Researcher: The target is an RNA 2',3'-cyclic phosphodiesterase from Bacillales: MERVAHYFWAVRIPDGIKQTIHEELTRSKPIFQFKRWVDLNDYHITLAFLGAVNPQQLSSVIESVGIAIQNQKAFMLDINGLGVFGAQSSPRIFWGAVSEAAPLYKLQEIVHQTCLNEGFTLETRPYHPHITLARKWGGNEDFNVDNFVTHNPFKAKPLSFQITEIVLYKSNVENTPKYEPIATFSLV

The starting design is a 91-residue minibinder: QEMVGYVVSSDSGNGGLKRISPSSWSSQIRWELLQEIEESFDDTIKEIIELIRDFANNPPSEESVREFKRELKRLIEEYFQLQDEKEMVLR

Here is the predicted structure of the unmutated complex.
């Protein structure tokens, strides 16, 4: 099987916040019985998914994104909910919802447009920021969405933090943690 | 089975459940789903192989034949469910 590394731009979640998410999820595992939990070092919020990237495109997009975001300010974000994607009775992706923050959408737009100008084929659907937490429902009973209503620690007590960096990650699907930082830029 | 997205957050209207239509899912979400589905195919095939190996390596009984048939049917049905989910994600 041929493995092709994929690349994506993301905002970095602070290490202390990753640890807090991990601790909350450990307490939630008896209710949310997913099989494959994302390593805390892999938590992120994607800005732009690039897919496979040749070396010349990689060097060029790193330079261009660094220039494009150099005046973007750090901003606050909340993790404020939980969601799923997949089959209704057996979802495949469990994720953390984030607050609608205008600076996050602006940053995403800048990075997205910069990558388009570099020749990447990118997503045309609306941006839906999220943090992937786990994959594959593995409970003995069907997934029950009412558990999101009755047991949702991030809705009850949103987790606030500052976004200060963006990172280009390379996905190494055979590793844990899976995502290798290739380039990092600080917001001002 | 229907492919859906659901979210409950402090931003949800009336604090309730919000449905996210598959038509709005980004390419990255679809890629995440496809990766998970492929891992599940690999797991299901591995389970089938182990089931057959274990059955072949032990003396058969009426109960063990019944359990083998039940488990094999379950795994085959899971395989076809994975195929259906993959097709829905690729559309």

Where do they meet?

Modeller: All structures and outcomes here are computed predictions, not laboratory measurements. The binder's first strand pairs with the target backbone at L82, V84 and G86. Its first helix runs past target F49, F85 and I93, then presents acidic side chains to a basic patch formed by target R36, R92 and K136.

Researcher: What does the first trial, Q1->D/D11->L/I20->Q/I37->V, do?

Modeller: It underperforms the start in silico. Binder D1 adds a hydrogen bond to target S89, but L11 loses the bond to target N80. On the second strand, Q20 gives up most of isoleucine's packing against target F85 and W95. Those losses may outweigh the gain.

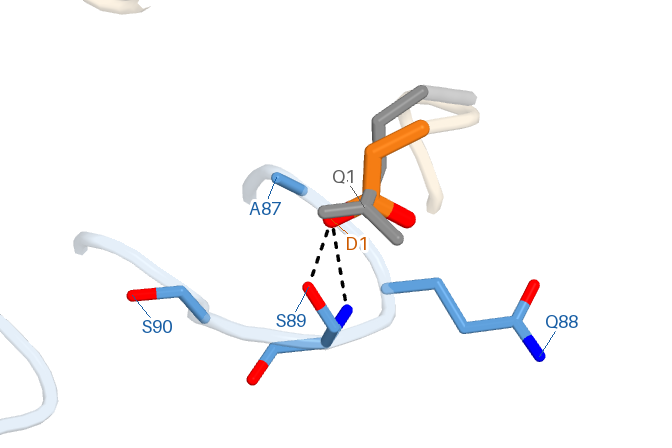
Q1->D beside target A87, Q88 and S89, with the old side chain gray, the new one orange and target residues blue. Dashes in these pictures mark polar contacts in a single prediction; the discussion ignores those that don't recur across predictions.

Researcher: And M3->Y/E36->G?

Modeller: The predicted effect is negative. Binder Y3 keeps methionine's contacts, whereas G36 forfeits salt bridges to target R36 and R92. Removing that charge is the likelier cause, and glycine may also loosen the helix.

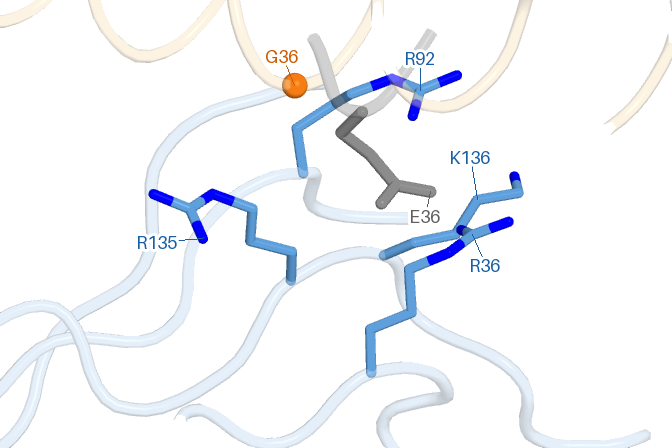
E36->G with target R36, R92, R135 and K136.

Researcher: What about Y6->L/S24->E?

Modeller: This outperforms the start in silico and becomes the incumbent. Binder L6 preserves the strand pairing with target V84 and trades contact with target V145 for Q88. Loop position 24 only grazes target R125 and H128, before and after. A smaller strand residue or an acid near arginine could help, but the contacts don't settle which.

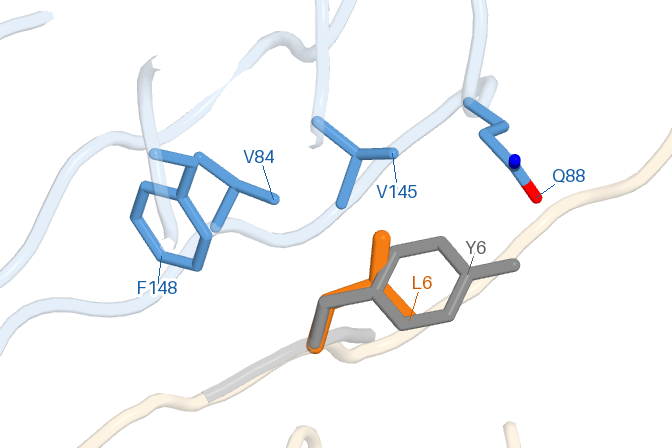
Y6->L with target V84, Q88, V145 and F148.

Researcher: How does S27->K/S40->Y fare?

Modeller: It is disfavored by the calculation. Both helix serines lose their side-chain hydrogen bonds, position 27 to target E123 and position 40 to target R92 and K136. Binder E36 also loses its salt bridge to target R36, so the bulky tyrosine may be disturbing its neighbours.

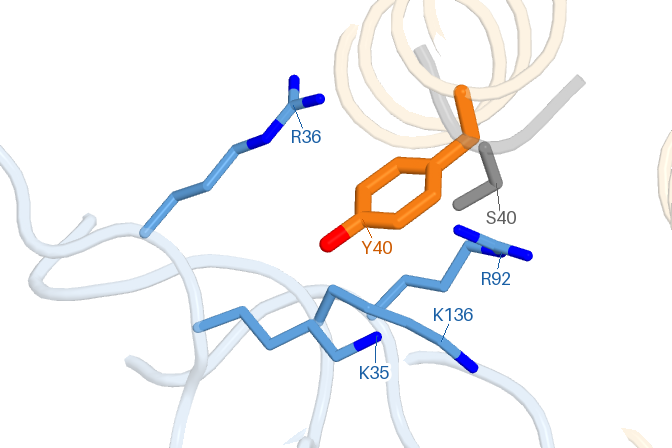
S40->Y with target K35, R36, R92 and K136.

Researcher: And M3->L/S26->T?

Modeller: The pair is predicted to boost binding, and both mutations are kept. In the binder's loops, L3 still rests against target G86 and A87, and T26 against target E123. Binder E85 gains packing with target R92, but such similar contacts offer little explanation.

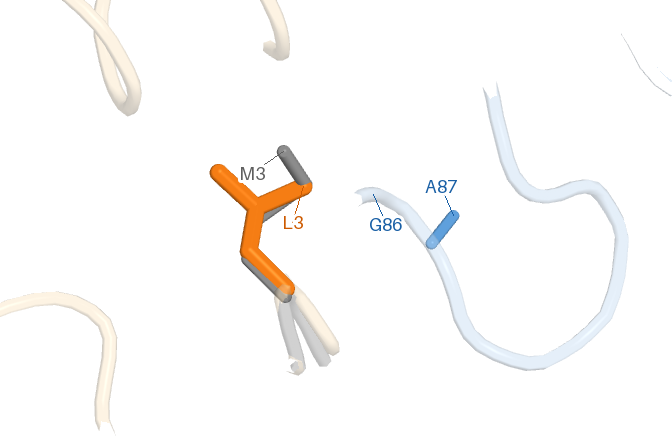
M3->L beside target G86 and A87.

Researcher: What comes of L17->I/W25->F/K46->R/V65->E?

Modeller: It is superior by the score, so all four join the incumbent. Binder loop residue I17 keeps target V145 and exchanges F148 for V149, while binder L6 gains contact with V145. Binder F25 retains tryptophan's packing against target F85 and backbone bond to target R125. Helix positions 46 and 65 make no lasting contact. A better hydrophobic fit is plausible, though no mutation is tested alone.

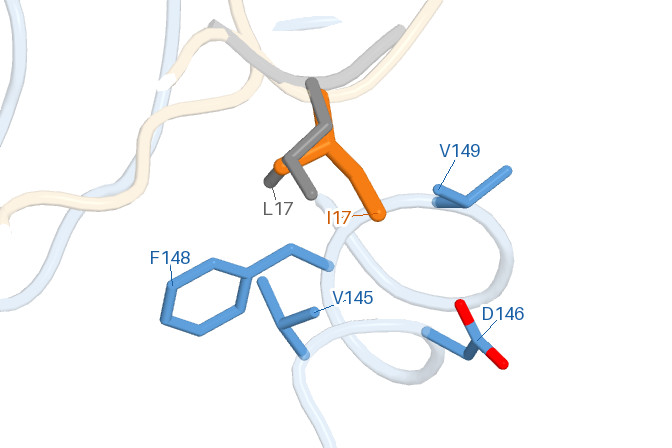
L17->I with target V145, F148 and V149.

Researcher: And S9->D/I20->L/Q35->N/L82->F?

Modeller: The predicted effect is strongly negative. Binder L20 keeps target H128 but loses W95. Binder D9 still touches target N80, yet neighbouring D11 loses its hydrogen bond there. In the binder's helices, N35 drops marginal contacts and F82 settles against target R92. The losses around the strands may matter most.

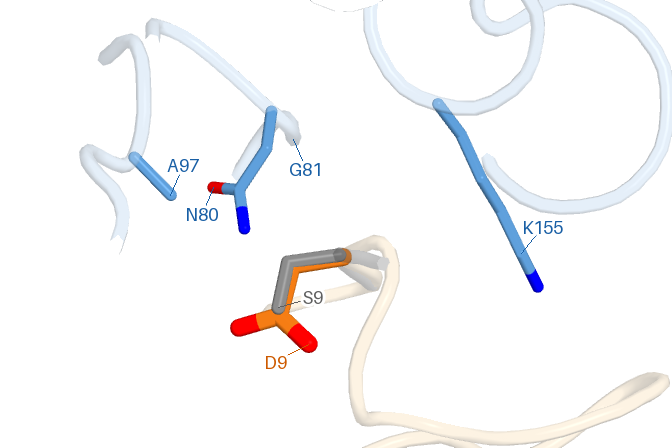
S9->D with target N80, G81, A97 and K155.

Researcher: What does L6->T/T26->H/Q28->N/E39->T do?

Modeller: It underperforms by a wide margin in silico. Binder T6 stays paired but loses packing against target V84 and Q88. The shorter N28 no longer reaches target F49, and T39 cannot form a salt bridge with target R36. Binder H26 adds contact with target Y127, apparently too little to compensate.

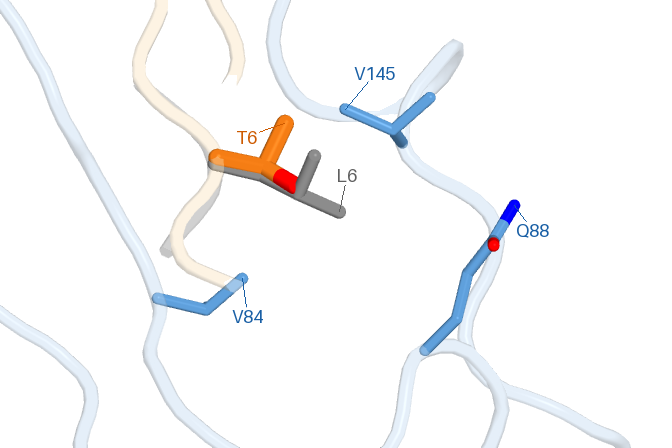
L6->T with target V84, Q88 and V145.

Researcher: How about V4->L/L6->K/D11->S/E36->R?

Modeller: The calculation heavily disfavors it, and the binder cannot be placed reliably, so its new contacts are unknown. Judging from the incumbent, arginine at binder position 36 would face like charges on target R36 and R92, and binder K6 would bring a charge beside target V84 and V145.

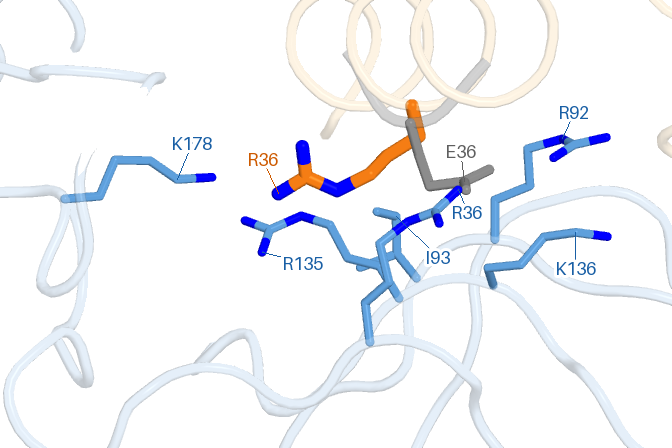
E36->R, laid onto the earlier design's pose, with target R36, R92, R135 and K136.

Researcher: And I20->Y/I37->Q?

Modeller: That is far inferior by the score. Binder Y20 still meets target W95 and H128, while helix residue Q37 loses isoleucine's contact with target R92. The ring may fit poorly, or glutamine may weaken the binder's own hydrophobic packing. The contacts alone don't explain so large a drop.

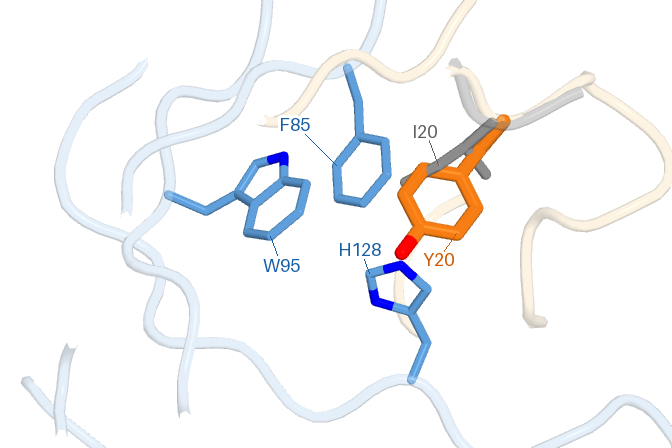
I20->Y with target F85, W95 and H128.

Researcher: What happens with V7->F/D11->R/T26->Y/Q28->Y?

Modeller: It is predicted to diminish binding sharply, and the binder shifts. Its F7 keeps target W95 but loses G83, and R11 loses hydrogen bonds to target N80 and E100. Binder Y26 leaves target E123 for R125, while Y28 leaves target T46 and F49 for H128. Together, these larger side chains probably cannot fit the original arrangement.

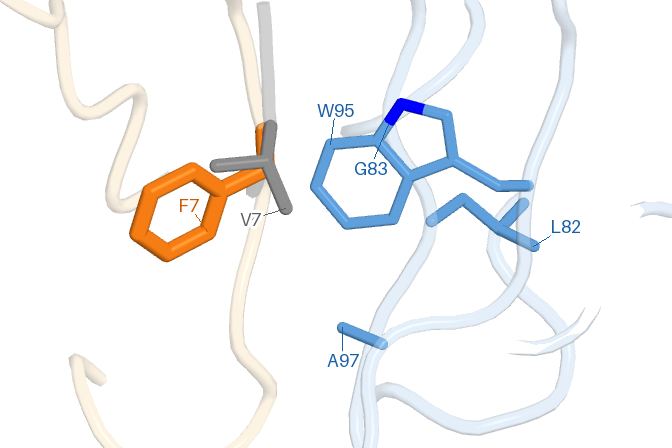
V7->F with target L82, G83, W95 and A97.

Researcher: And V8->K/Q28->G/E87->K/M88->Q?

Modeller: It underperforms the incumbent in silico. Binder K8 stays paired with target L82 but loses target N152 and K155. Binder G28 surrenders nearly all packing against target T46 and F49, and may destabilize the start of the helix. Positions 87 and 88, on the second helix, have no stable target contact either way.

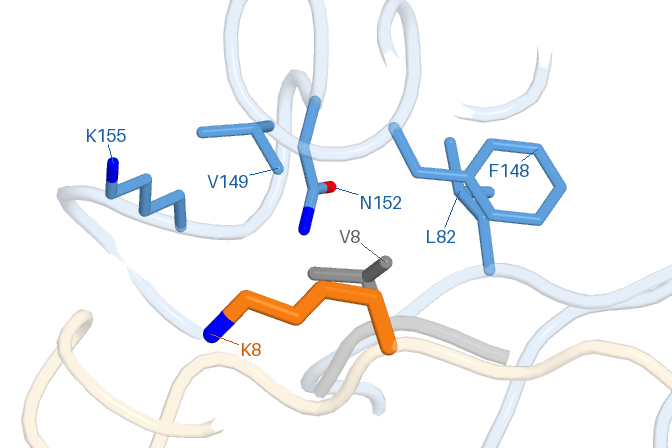
V8->K with target L82, F148, N152 and K155.

Researcher: What about E2->D/E39->V?

Modeller: The predicted effect is neutral, so the incumbent stays. Binder position 2 only brushes the target with either acid. Binder V39 keeps packing against target R36 without the salt bridge, which suggests that this particular charge pair is dispensable.

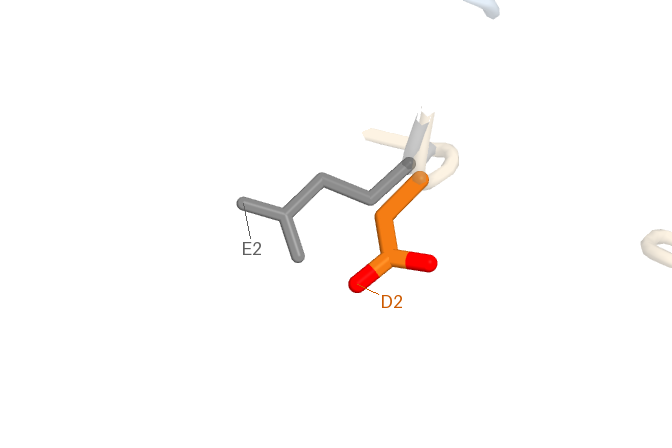
E2->D, with no target residue near enough to draw.

Researcher: How does T26->S/E85->Y compare?

Modeller: It is inferior by the score. Binder S26 still touches target E123. On the second helix, Y85 swaps the salt bridge with target R92 for a hydrogen bond to the backbone of target A87. Binder I37 and S40 also lose that arginine, so a disrupted network around it may be responsible.

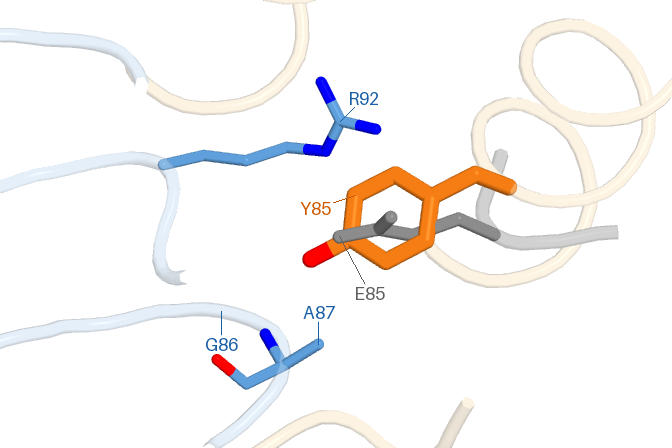
E85->Y with target G86, A87 and R92.

Researcher: And I20->E/E32->Y?

Modeller: The calculation strongly disfavors this pair, and the binder moves. Its E20 hydrogen-bonds to target H128 but abandons W95. Helix residue Y32 loses glutamate's bonds to target H130 and T132 and its packing against I93, making a backbone bond to target R125 instead. Both substitutions look mismatched: a charge against an aromatic surface, and a large ring in a polar site.

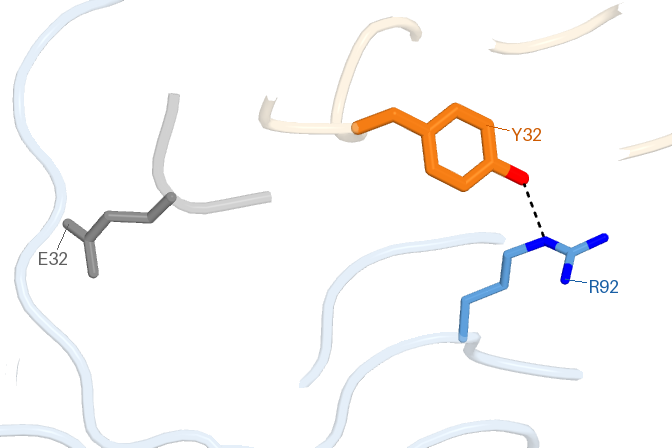
E32->Y, with the old binder laid onto the new pose, near target R92.

Researcher: What does L33->E/S40->W give?

Modeller: A large negative predicted effect. Binder E33 contacts target R92 and I93 but loses F85, with no salt bridge in return. Binder W40 lies against target R36 and K136 and loses serine's hydrogen bond to R92. Burying an acid and crowding the basic patch could both be costly.

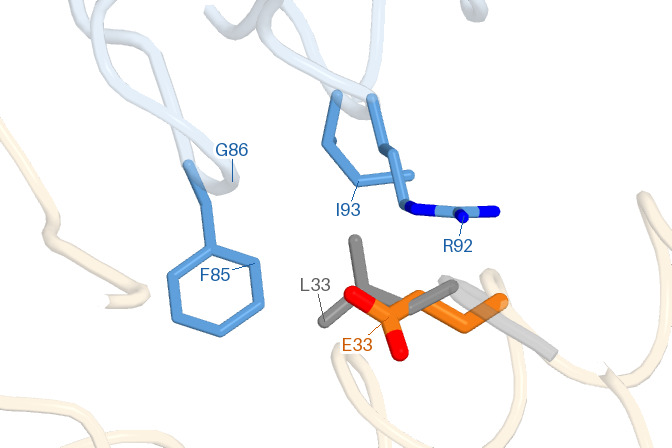
L33->E with target F85, R92 and I93.

Researcher: And V8->F/S10->K/I29->T/E39->M?

Modeller: These are predicted to diminish binding. Binder F8 gains target V149 but loses the bond to N152, and K10 loses both backbone and side-chain bonds to target N80. In the helix, T29 loses target H128 and M39 loses the salt bridge to target R36. Since that bridge seems dispensable, the other changes are likelier causes.

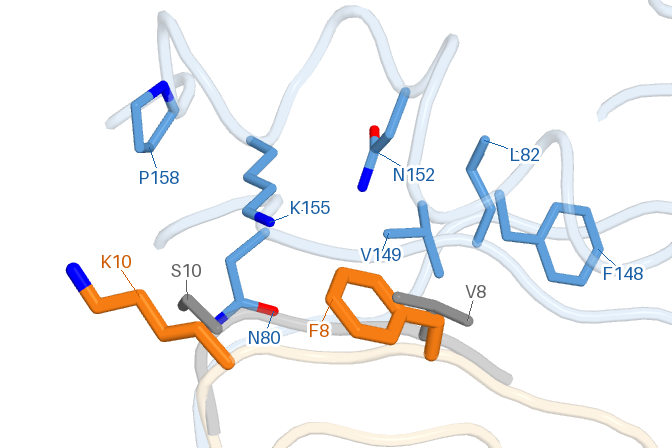
V8->F/S10->K with target N80, F148, V149 and N152.

Researcher: What about E24->K/E32->L?

Modeller: It greatly underperforms in silico. Binder L32 touches target H130 but cannot reproduce glutamate's hydrogen bonds to H130 and T132, and K24 loses a faint contact with target R125. Nearby, binder Q28 loses target F49, and W31 its bond to target H6. This suggests that E32 helps seat the helix, although the charge reversal at 24 may contribute.

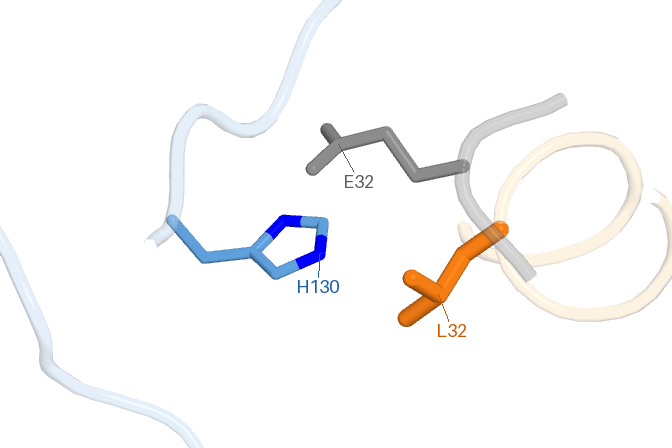
E32->L, with the old binder laid onto the new pose, beside target H130.

Researcher: Which design is best overall?

Modeller: The one carrying M3->L/Y6->L/L17->I/S24->E/W25->F/S26->T/K46->R/V65->E. It is far superior to the start by the score, and its interface is predicted with confidence.

Its sequence is: QELVGLVVSSDSGNGGIKRISPSEFTSQIRWELLQEIEESFDDTIREIIELIRDFANNPPSEESEREFKRELKRLIEEYFQLQDEKEMVLR

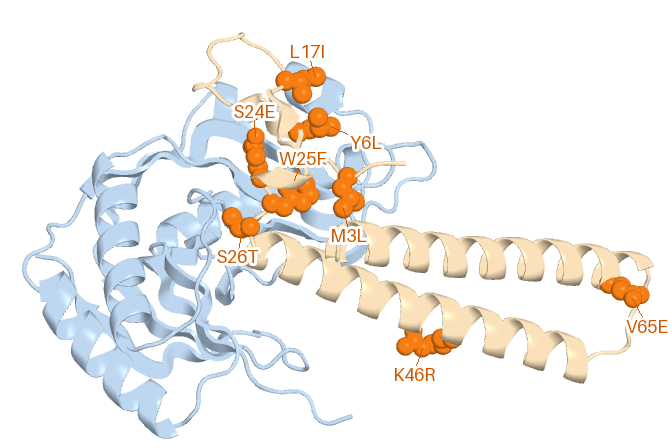
The final complex, with the target pale blue, the binder pale orange and side chains that differ from the start as orange spheres.

Researcher: So what does this target want from a binder?

Modeller: The mutations come in groups, so preferences at single positions are inferences. The predictions favor a strand paired along target L82 to G86, with modest aliphatic side chains at binder positions 4, 6, 7 and 8, followed by S10 and D11 hydrogen-bonding to target N80. They favor binder I17 against target V145 and V149, and hydrophobic I20, F25, I29 and L33 over the surface around target F85, I93 and W95.

Along the first helix, they favor binder Q28 and W31 against target F49, E32 bonding to target H130 and T132, and E36 bridging target R36 and R92. Binder I37, the small polar S40 and the second helix's acidic E85 complete the network around target R92. Binder position 39 seems able to do without its charge.

The calculation disfavors designs that remove the acids at binder positions 32, 36 or 85, put charges at 6, 8 or 33, place large rings at 7, 28 or 40, or replace I20, even with leucine.